# Reshaping a minibinder for a DUF4279 protein

The target is a DUF4279 domain-containing protein from Bradyrhizobium. Its site combines strands bearing aromatic and polar side chains with loops rich in charged residues.

Target sequence: MSPQLMDIALHISHRTRDLSVICSRLGLTPAIMWTAGDERQTPKGTRIGGRGTGSYCSIPFGRDKREPLAKRIRTVLRRLKPHRRALRTLSATGGPISLFVGWFCDEHAGDTLEFQLLRVAADLRIAIDLNIYVPDSSKTRFRKR

Starting binder, 78 residues: MSEIDRDLVELVFRSLTSDDPELRARLRREARELAAQISDREFYRLLFEQSQYVRGDPGAARNFEAHLKDFRAAARAQ

Here is the predicted structure of the unmutated complex.
Amino acid sequence: MSPQLMDIALHISHRTRDLSVICSRLGLTPAIMWTAGDERQTPKGTRIGGRGTGSYCSIPFGRDKREPLAKRIRTVLRRLKPHRRALRTLSATGGPISLFVGWFCDEHAGDTLEFQLLRVAADLRIAIDLNIYVPDSSKTRFRKR
Amino acid sequence: MSEIDRDLVELVFRSLTSDDPELRARLRREARELAAQISDREFYRLLFEQSQYVRGDPGAARNFEAHLKDFRAAARAQ
Repeated sequence: MSPQLMDIALHISHRTRDLSVICSRLGLTPAIMWTAGDERQTPKGTRIGGRGTGSYCSIPFGRDKREPLAKRIRTVLRRLKPHRRALRTLSATGGPISLFVGWFCDEHAGDTLEFQLLRVAADLRIAIDLNIYVPDSSKTRFRKR
Repeated sequence: MSEIDRDLVELVFRSLTSDDPELRARLRREARELAAQISDREFYRLLFEQSQYVRGDPGAARNFEAHLKDFRAAARAQ
């Protein structure tokens, strides 16, 4: 089975903490970040009303790679394992951590997330958030759930 | 995020939050024009990126995806 293009990012949310200090300590460089209580705005700075109810950051782990999904996830989890205690503390005190997977599927694709991979993700308290996008095609239709 | 990507996100979001029908129609036209200029891969990247403009508002995120798909389809139809 041919691997498909995918982008992977670590998404960290926390109800209260400033994630910039935490990311710096972990050696992670977020592409997007805000702090709880900041005015909500677009990437260009247009205010959209209200204030964020939590802190958020997105840390990219590569784009446009044609490696198998399970291999890509294992590589990221291996880089994150040294930060186990910090990740577990973040999860326990304020909110979800997920590995966002944007999977561009222009043909049939699949992979196996084996038990040991899932065990590592759970130990780090990291959810796997799969977002699968299929090109618009008059030949094939998918129903979104 | 490229400048075109930021502009497209801005146009889509503003079109979703504007109460002025004329402004909304103009913003949608401009969004369709920009959506025609990006590759399929960049288009789907925008669909799955969770940027600060949709954080904390799941309804806005769903509306963004739906409208971006419509703008892209309309641009390709002519």

All structures and binding changes here are computed predictions, not measurements. Each round edits the running best, initially the starting binder; substitutions carry forward only when predicted binding improves.

## Round 1: V9G + Q52L

Problem: Binder V9 rests against target P43, and binder Q52 grazes target W34. What do glycine and leucine do?

Solution: Predicted binding is reduced, with no reliable pose. Glycine may loosen the first helix, but neither substitution is tested alone.

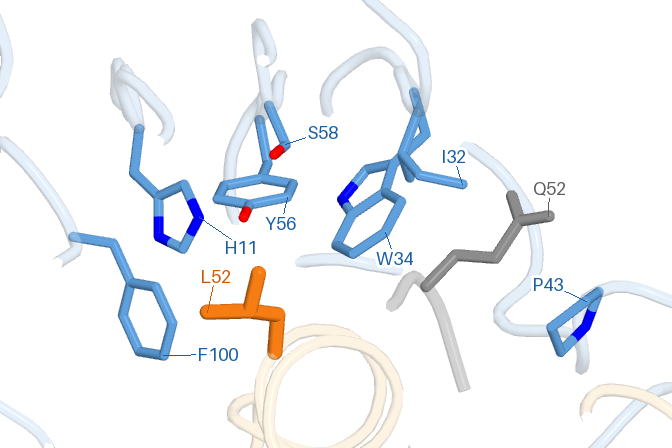
Q52L overlaid on the earlier pose near target H11, W34 and Y56, with the old side chain gray, the new orange and target residues blue. Throughout, dashed lines are the polar contacts of just the one model drawn; the text counts only contacts that most of the models share.

## Round 2: F13S

Problem: Binder F13 lies against target T42 and I48. Can serine replace its ring?

Solution: Predicted binding is essentially unchanged. Serine only skims both residues, but the pose shifts and binder V54 reaches target I48, perhaps compensating.

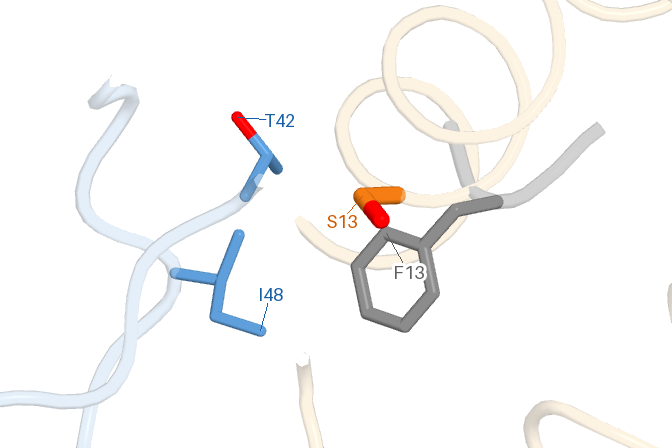
F13S beside target T42 and I48.

## Round 3: E3S + F13A

Problem: Binder E3 brushes target K44, while binder F13 meets target T42 and I48. What if both shrink?

Solution: Predicted binding holds about level. Serine makes no lasting contact and alanine just reaches target T42, again suggesting that the ring is dispensable.

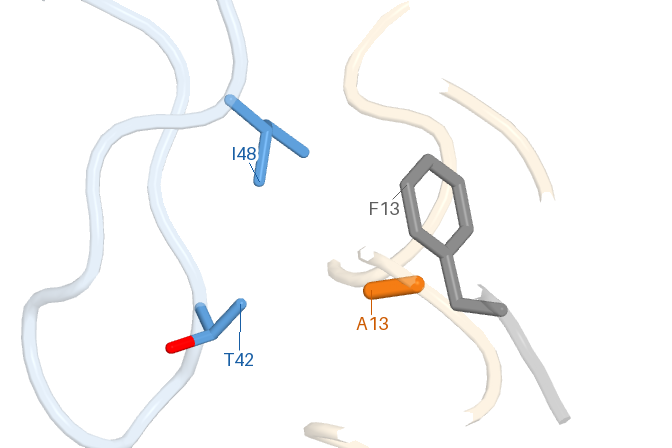
F13A beside target T42 and I48.

## Round 4: Q50N + R55M

Problem: Binder Q50 has no steady partner; binder R55 hydrogen-bonds to target S13 and contacts target W34 and Y56. How do asparagine and methionine fare?

Solution: The modelled complex is about as stable. Asparagine stays unengaged, while methionine lies along target W34, D38, E39 and R40, possibly replacing the hydrogen bond with packing.

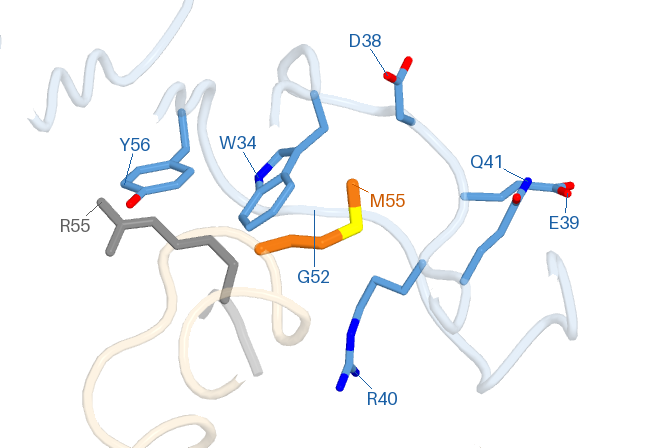
R55M among target W34, D38, E39 and R40.

## Round 5: R6Y + F48M

Problem: Binder R6 leans on target K44, and binder F48 covers target D7, F100 and G102. What follows from tyrosine and methionine?

Solution: The pair is predicted to destabilize the complex, and no dependable pose emerges. Losing the flat ring over the strands is one plausible cause.

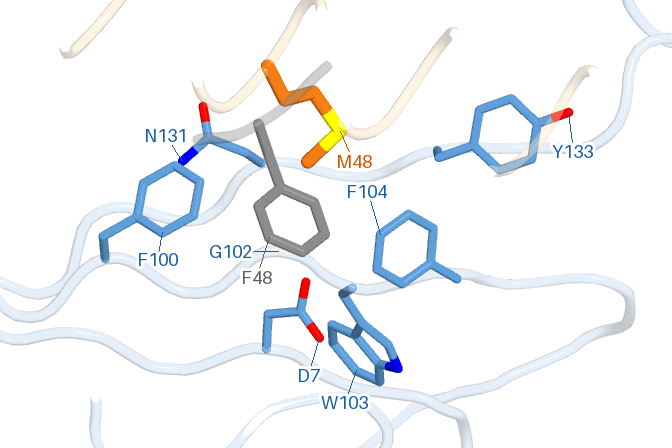
F48M near target D7, F100 and G102.

## Round 6: R41A

Problem: Binder R41, in the third helix, touches target L5 and sits near the similarly charged target R66. What does alanine do?

Solution: Predicted binding is reduced, and the binder's placement becomes uncertain. Arginine's reach or charge may be worth more than the repulsion costs.

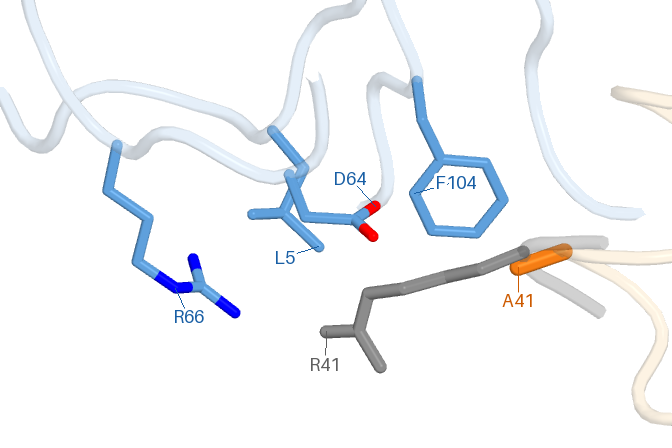
R41A overlaid on the earlier pose near target L5, D64 and R66.

## Round 7: T17A + D40A

Problem: Neither T17 nor D40 of the binder steadily contacts the target. Do alanines here matter?

Solution: Predicted binding is improved, and both enter the running best. In a shifted pose, binder A17 meets target I48, binder S51 meets target F100, and binder Q52 engages target I32 and Y56. Alanine favors helices and may help the binder settle, though the individual contributions are unknown.

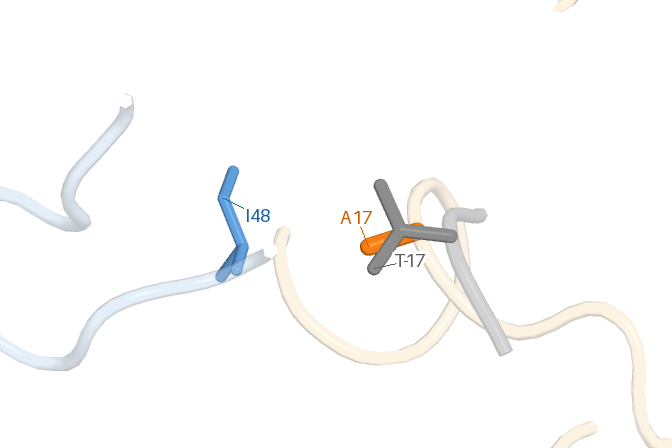
T17A beside target I48, with the old binder overlaid on the new pose.

## Round 8: E10D + S51H + Y53E

Problem: Binder E10 hydrogen-bonds to target T42 and T46, binder S51 touches target F100, and binder Y53 contacts target I32, W34 and P43. What happens when all three change?

Solution: Predicted binding is reduced, without a trustworthy pose. Histidine may crowd the interface, or glutamate may suit tyrosine's nonpolar surroundings poorly.

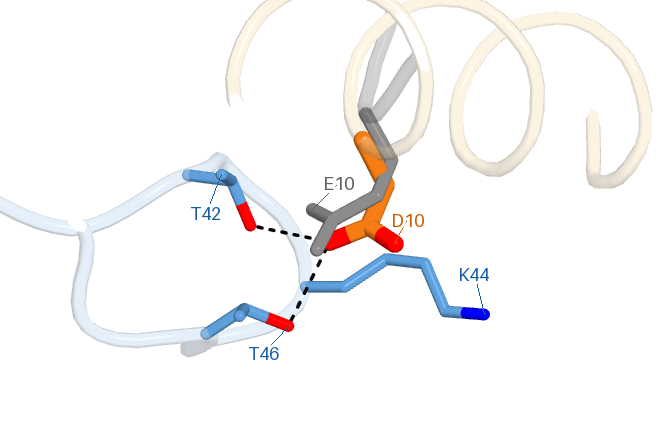
E10D near target T42, K44 and T46.

## Round 9: G56Y + D57Y

Problem: Binder G56 grazes target W34 and Y56, and binder D57 forms a salt bridge with target R40. How do two tyrosines fare?

Solution: They are predicted to destabilize the complex greatly, leaving no credible pose. Removing the bridging charge, or adding bulk where the third helix ends, could be responsible.

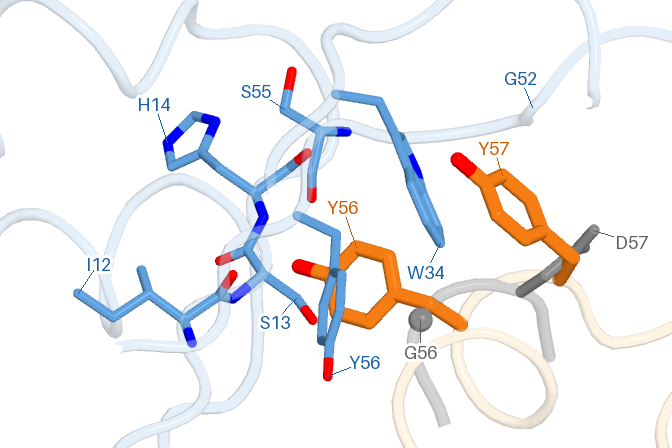
G56Y + D57Y overlaid on the earlier pose near target W34 and Y56.

## Round 10: E10D + Y44D

Problem: Binder E10 engages target T42, K44 and T46; binder Y44 lies against target F104, Y133, V134 and P135. What do two aspartates do?

Solution: They are predicted to stabilize the complex, and both are kept. Binder D10 hydrogen-bonds to target T42 and the target K44 backbone, while binder D44 still touches target F104 and Y133. New salt bridges, from binder E3 to target K44 and binder R41 to target D106, may explain the gain.

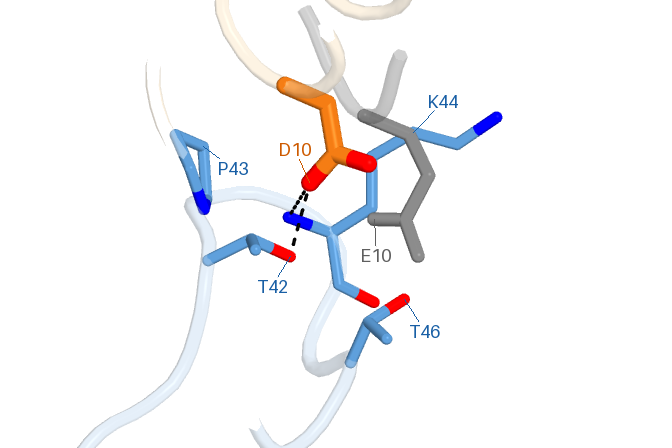
E10D beside target T42, P43, K44 and T46.

## Round 11: D10E + R14L + A40D

Problem: Binder D10 holds target T42 and K44, binder R14 contacts target T42 and T46, and binder A40 brushes target D136. What do two reversions and a leucine bring?

Solution: Predicted binding is reduced. Glutamate bonds to target T46 instead of the target K44 backbone, leucine retains only target T42, and binder E3 loses its salt bridge. A poorer fit to this loop may contribute.

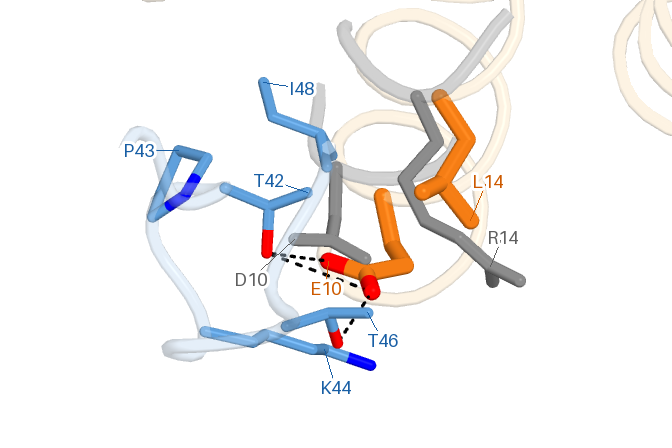
D10E + R14L near target T42, K44 and T46.

## Round 12: V9S

Problem: Binder V9 now only skims target P43. How does a small polar side chain compare?

Solution: Predicted binding is improved, so V9S joins the running best. Serine nestles against target P43, and binder D10 trades its bond to the target K44 backbone for one to target T46. Although binder E3 and R14 lose contacts, the smaller residue may seat the helix better against the loop.

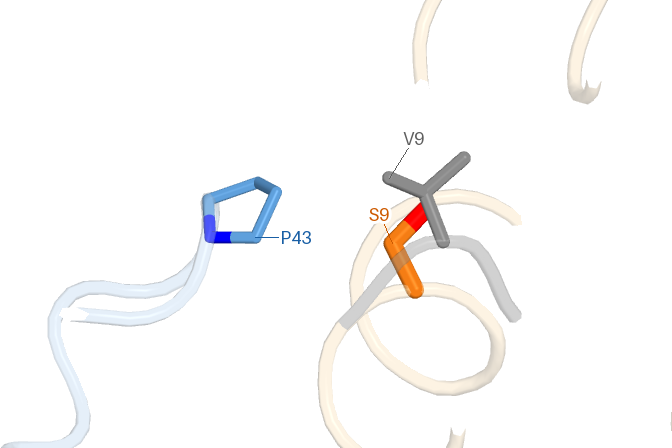
V9S beside target P43.

## Round 13: R14L + Q52D

Problem: Binder R14 touches target T46, and binder Q52 hydrogen-bonds to target H11 and S58. What do leucine and aspartate do?

Solution: Predicted binding is sharply reduced. Leucine contacts target T42, T46 and I48, and aspartate keeps those hydrogen bonds. However, the pose shifts and binder R45 loses its salt bridges to target D7 and D64, a plausible cost.

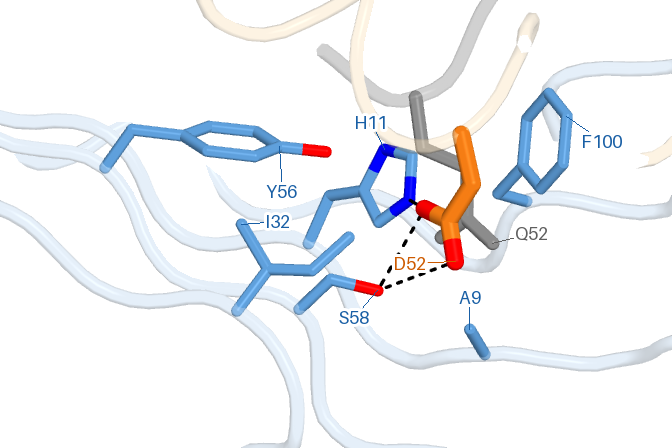
Q52D among target H11, I32, Y56 and S58.

## Round 14: D44Y + R55H

Problem: Binder D44 contacts target F104 and Y133. Binder R55 now bridges to target D129, hydrogen-bonds to target N131 and lies against target H11, Y56 and F100. How do tyrosine and histidine compare?

Solution: The pair is predicted to destabilize the complex severely. Tyrosine keeps both aromatic neighbors, but histidine has no steady partner and binder R41 loses target D106. Histidine probably lacks the necessary reach and charge.

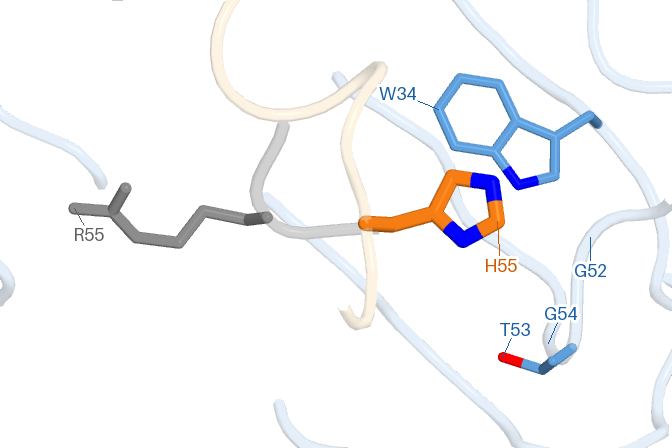
R55H near target W34 and T53, with the old binder overlaid on the new pose.

## Round 15: D44L + F48L + R55K

Problem: Binder D44 and F48 share target F104 and Y133, while binder R55 engages target D129 and N131. What about two leucines and a lysine?

Solution: Predicted binding is greatly reduced, with no reliable pose to explain it. Leucine lacks phenylalanine's flat face and lysine lacks arginine's hydrogen-bond geometry, but any of the three substitutions could matter.

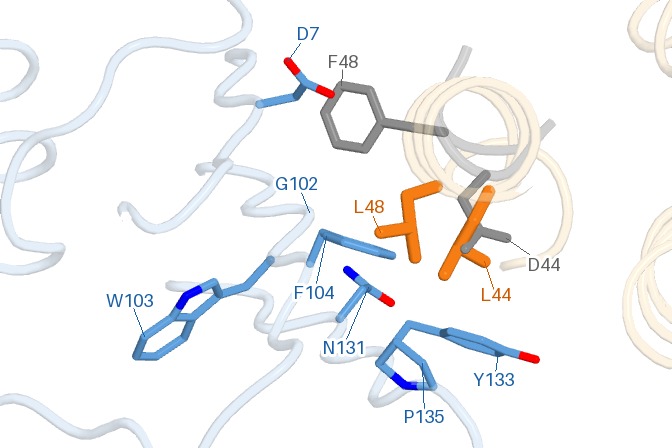
F48L + D44L near target D7, F104 and Y133.

## Round 16: F48M

Problem: Binder F48 spans target D7, F100, G102, F104 and Y133. What does methionine do alone?

Solution: A large drop in binding is predicted. Methionine keeps most neighbors but exchanges target F100 for W103, and binder R45 loses its bridge to target D7. A rigid ring apparently fits these strands better than a flexible chain.

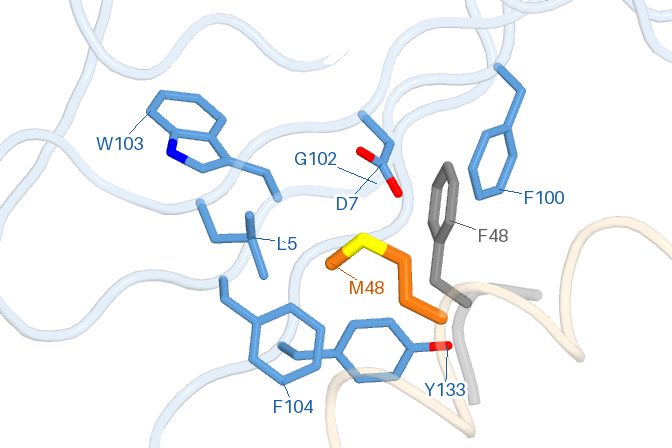
F48M among target D7, F100, F104 and Y133.

## Round 17: L46A + Q52D + A60L

Problem: Binder L46 has no steady partner, binder Q52 bonds to target H11 and S58, and binder A60 grazes target R40. What follows when all three change?

Solution: The trio is predicted to stabilize the complex and is kept. Alanine stays unengaged, aspartate retains the hydrogen bonds and adds target I32, and leucine reaches target I48. Binder M1 and R6 also meet target P43. The added packing may help; Q52D also features in a sharp predicted loss, so its own effect is unresolved.

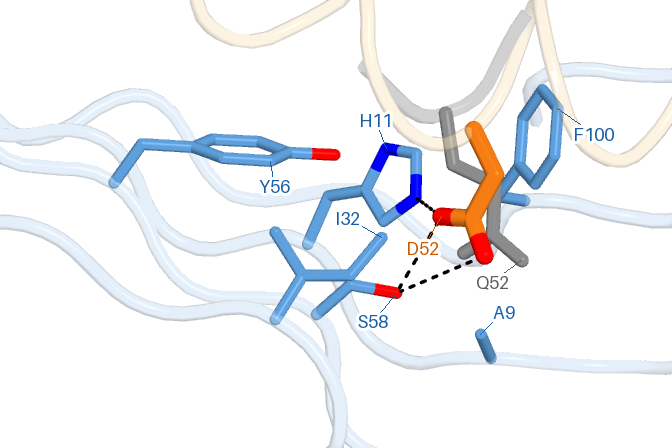
Q52D among target H11, I32, S58 and F100.

## The resulting design

The overall best carries V9S + E10D + T17A + D40A + Y44D + L46A + Q52D + A60L, and its predicted binding is far better than the starting binder's.

Final sequence: MSEIDRDLSDLVFRSLASDDPELRARLRREARELAAQISAREFDRALFEQSDYVRGDPGLARNFEAHLKDFRAAARAQ

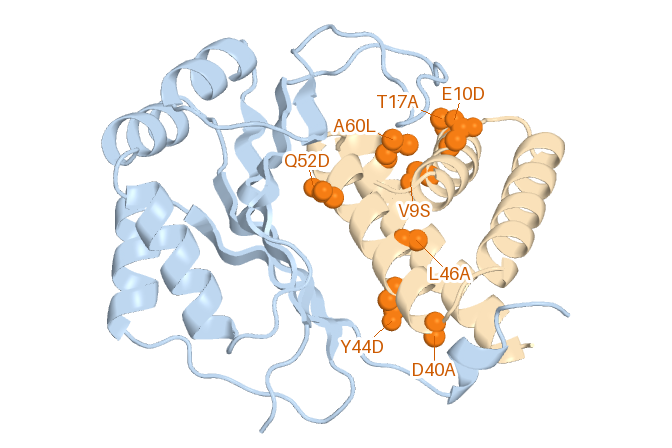
The final complex, with the target pale blue, the binder pale orange and changed side chains as orange spheres.

## What this target wants

Over the strands, the predictions favor an aromatic ring at binder position 48 and hydrogen bonding from position 52 to target H11 and S58. They favor binder R41, R45 and R55 facing target acids, and binder D57 facing target R40. Binder position 44 accepts aspartate despite its aromatic neighbors.

Along the target loop from T42 to I48, the favored binder has small polar residues at 9 and 10, with nonpolar A17 and L60 against target I48. Binder F13 appears replaceable, at least in the starting design.

The predictions argue against F48M and R41A. With less certainty, because these changes come in combinations, they also disfavor R14L, a charge at binder position 53, bulky rings at 56 and 57, and replacing binder R55 once it reaches target D129.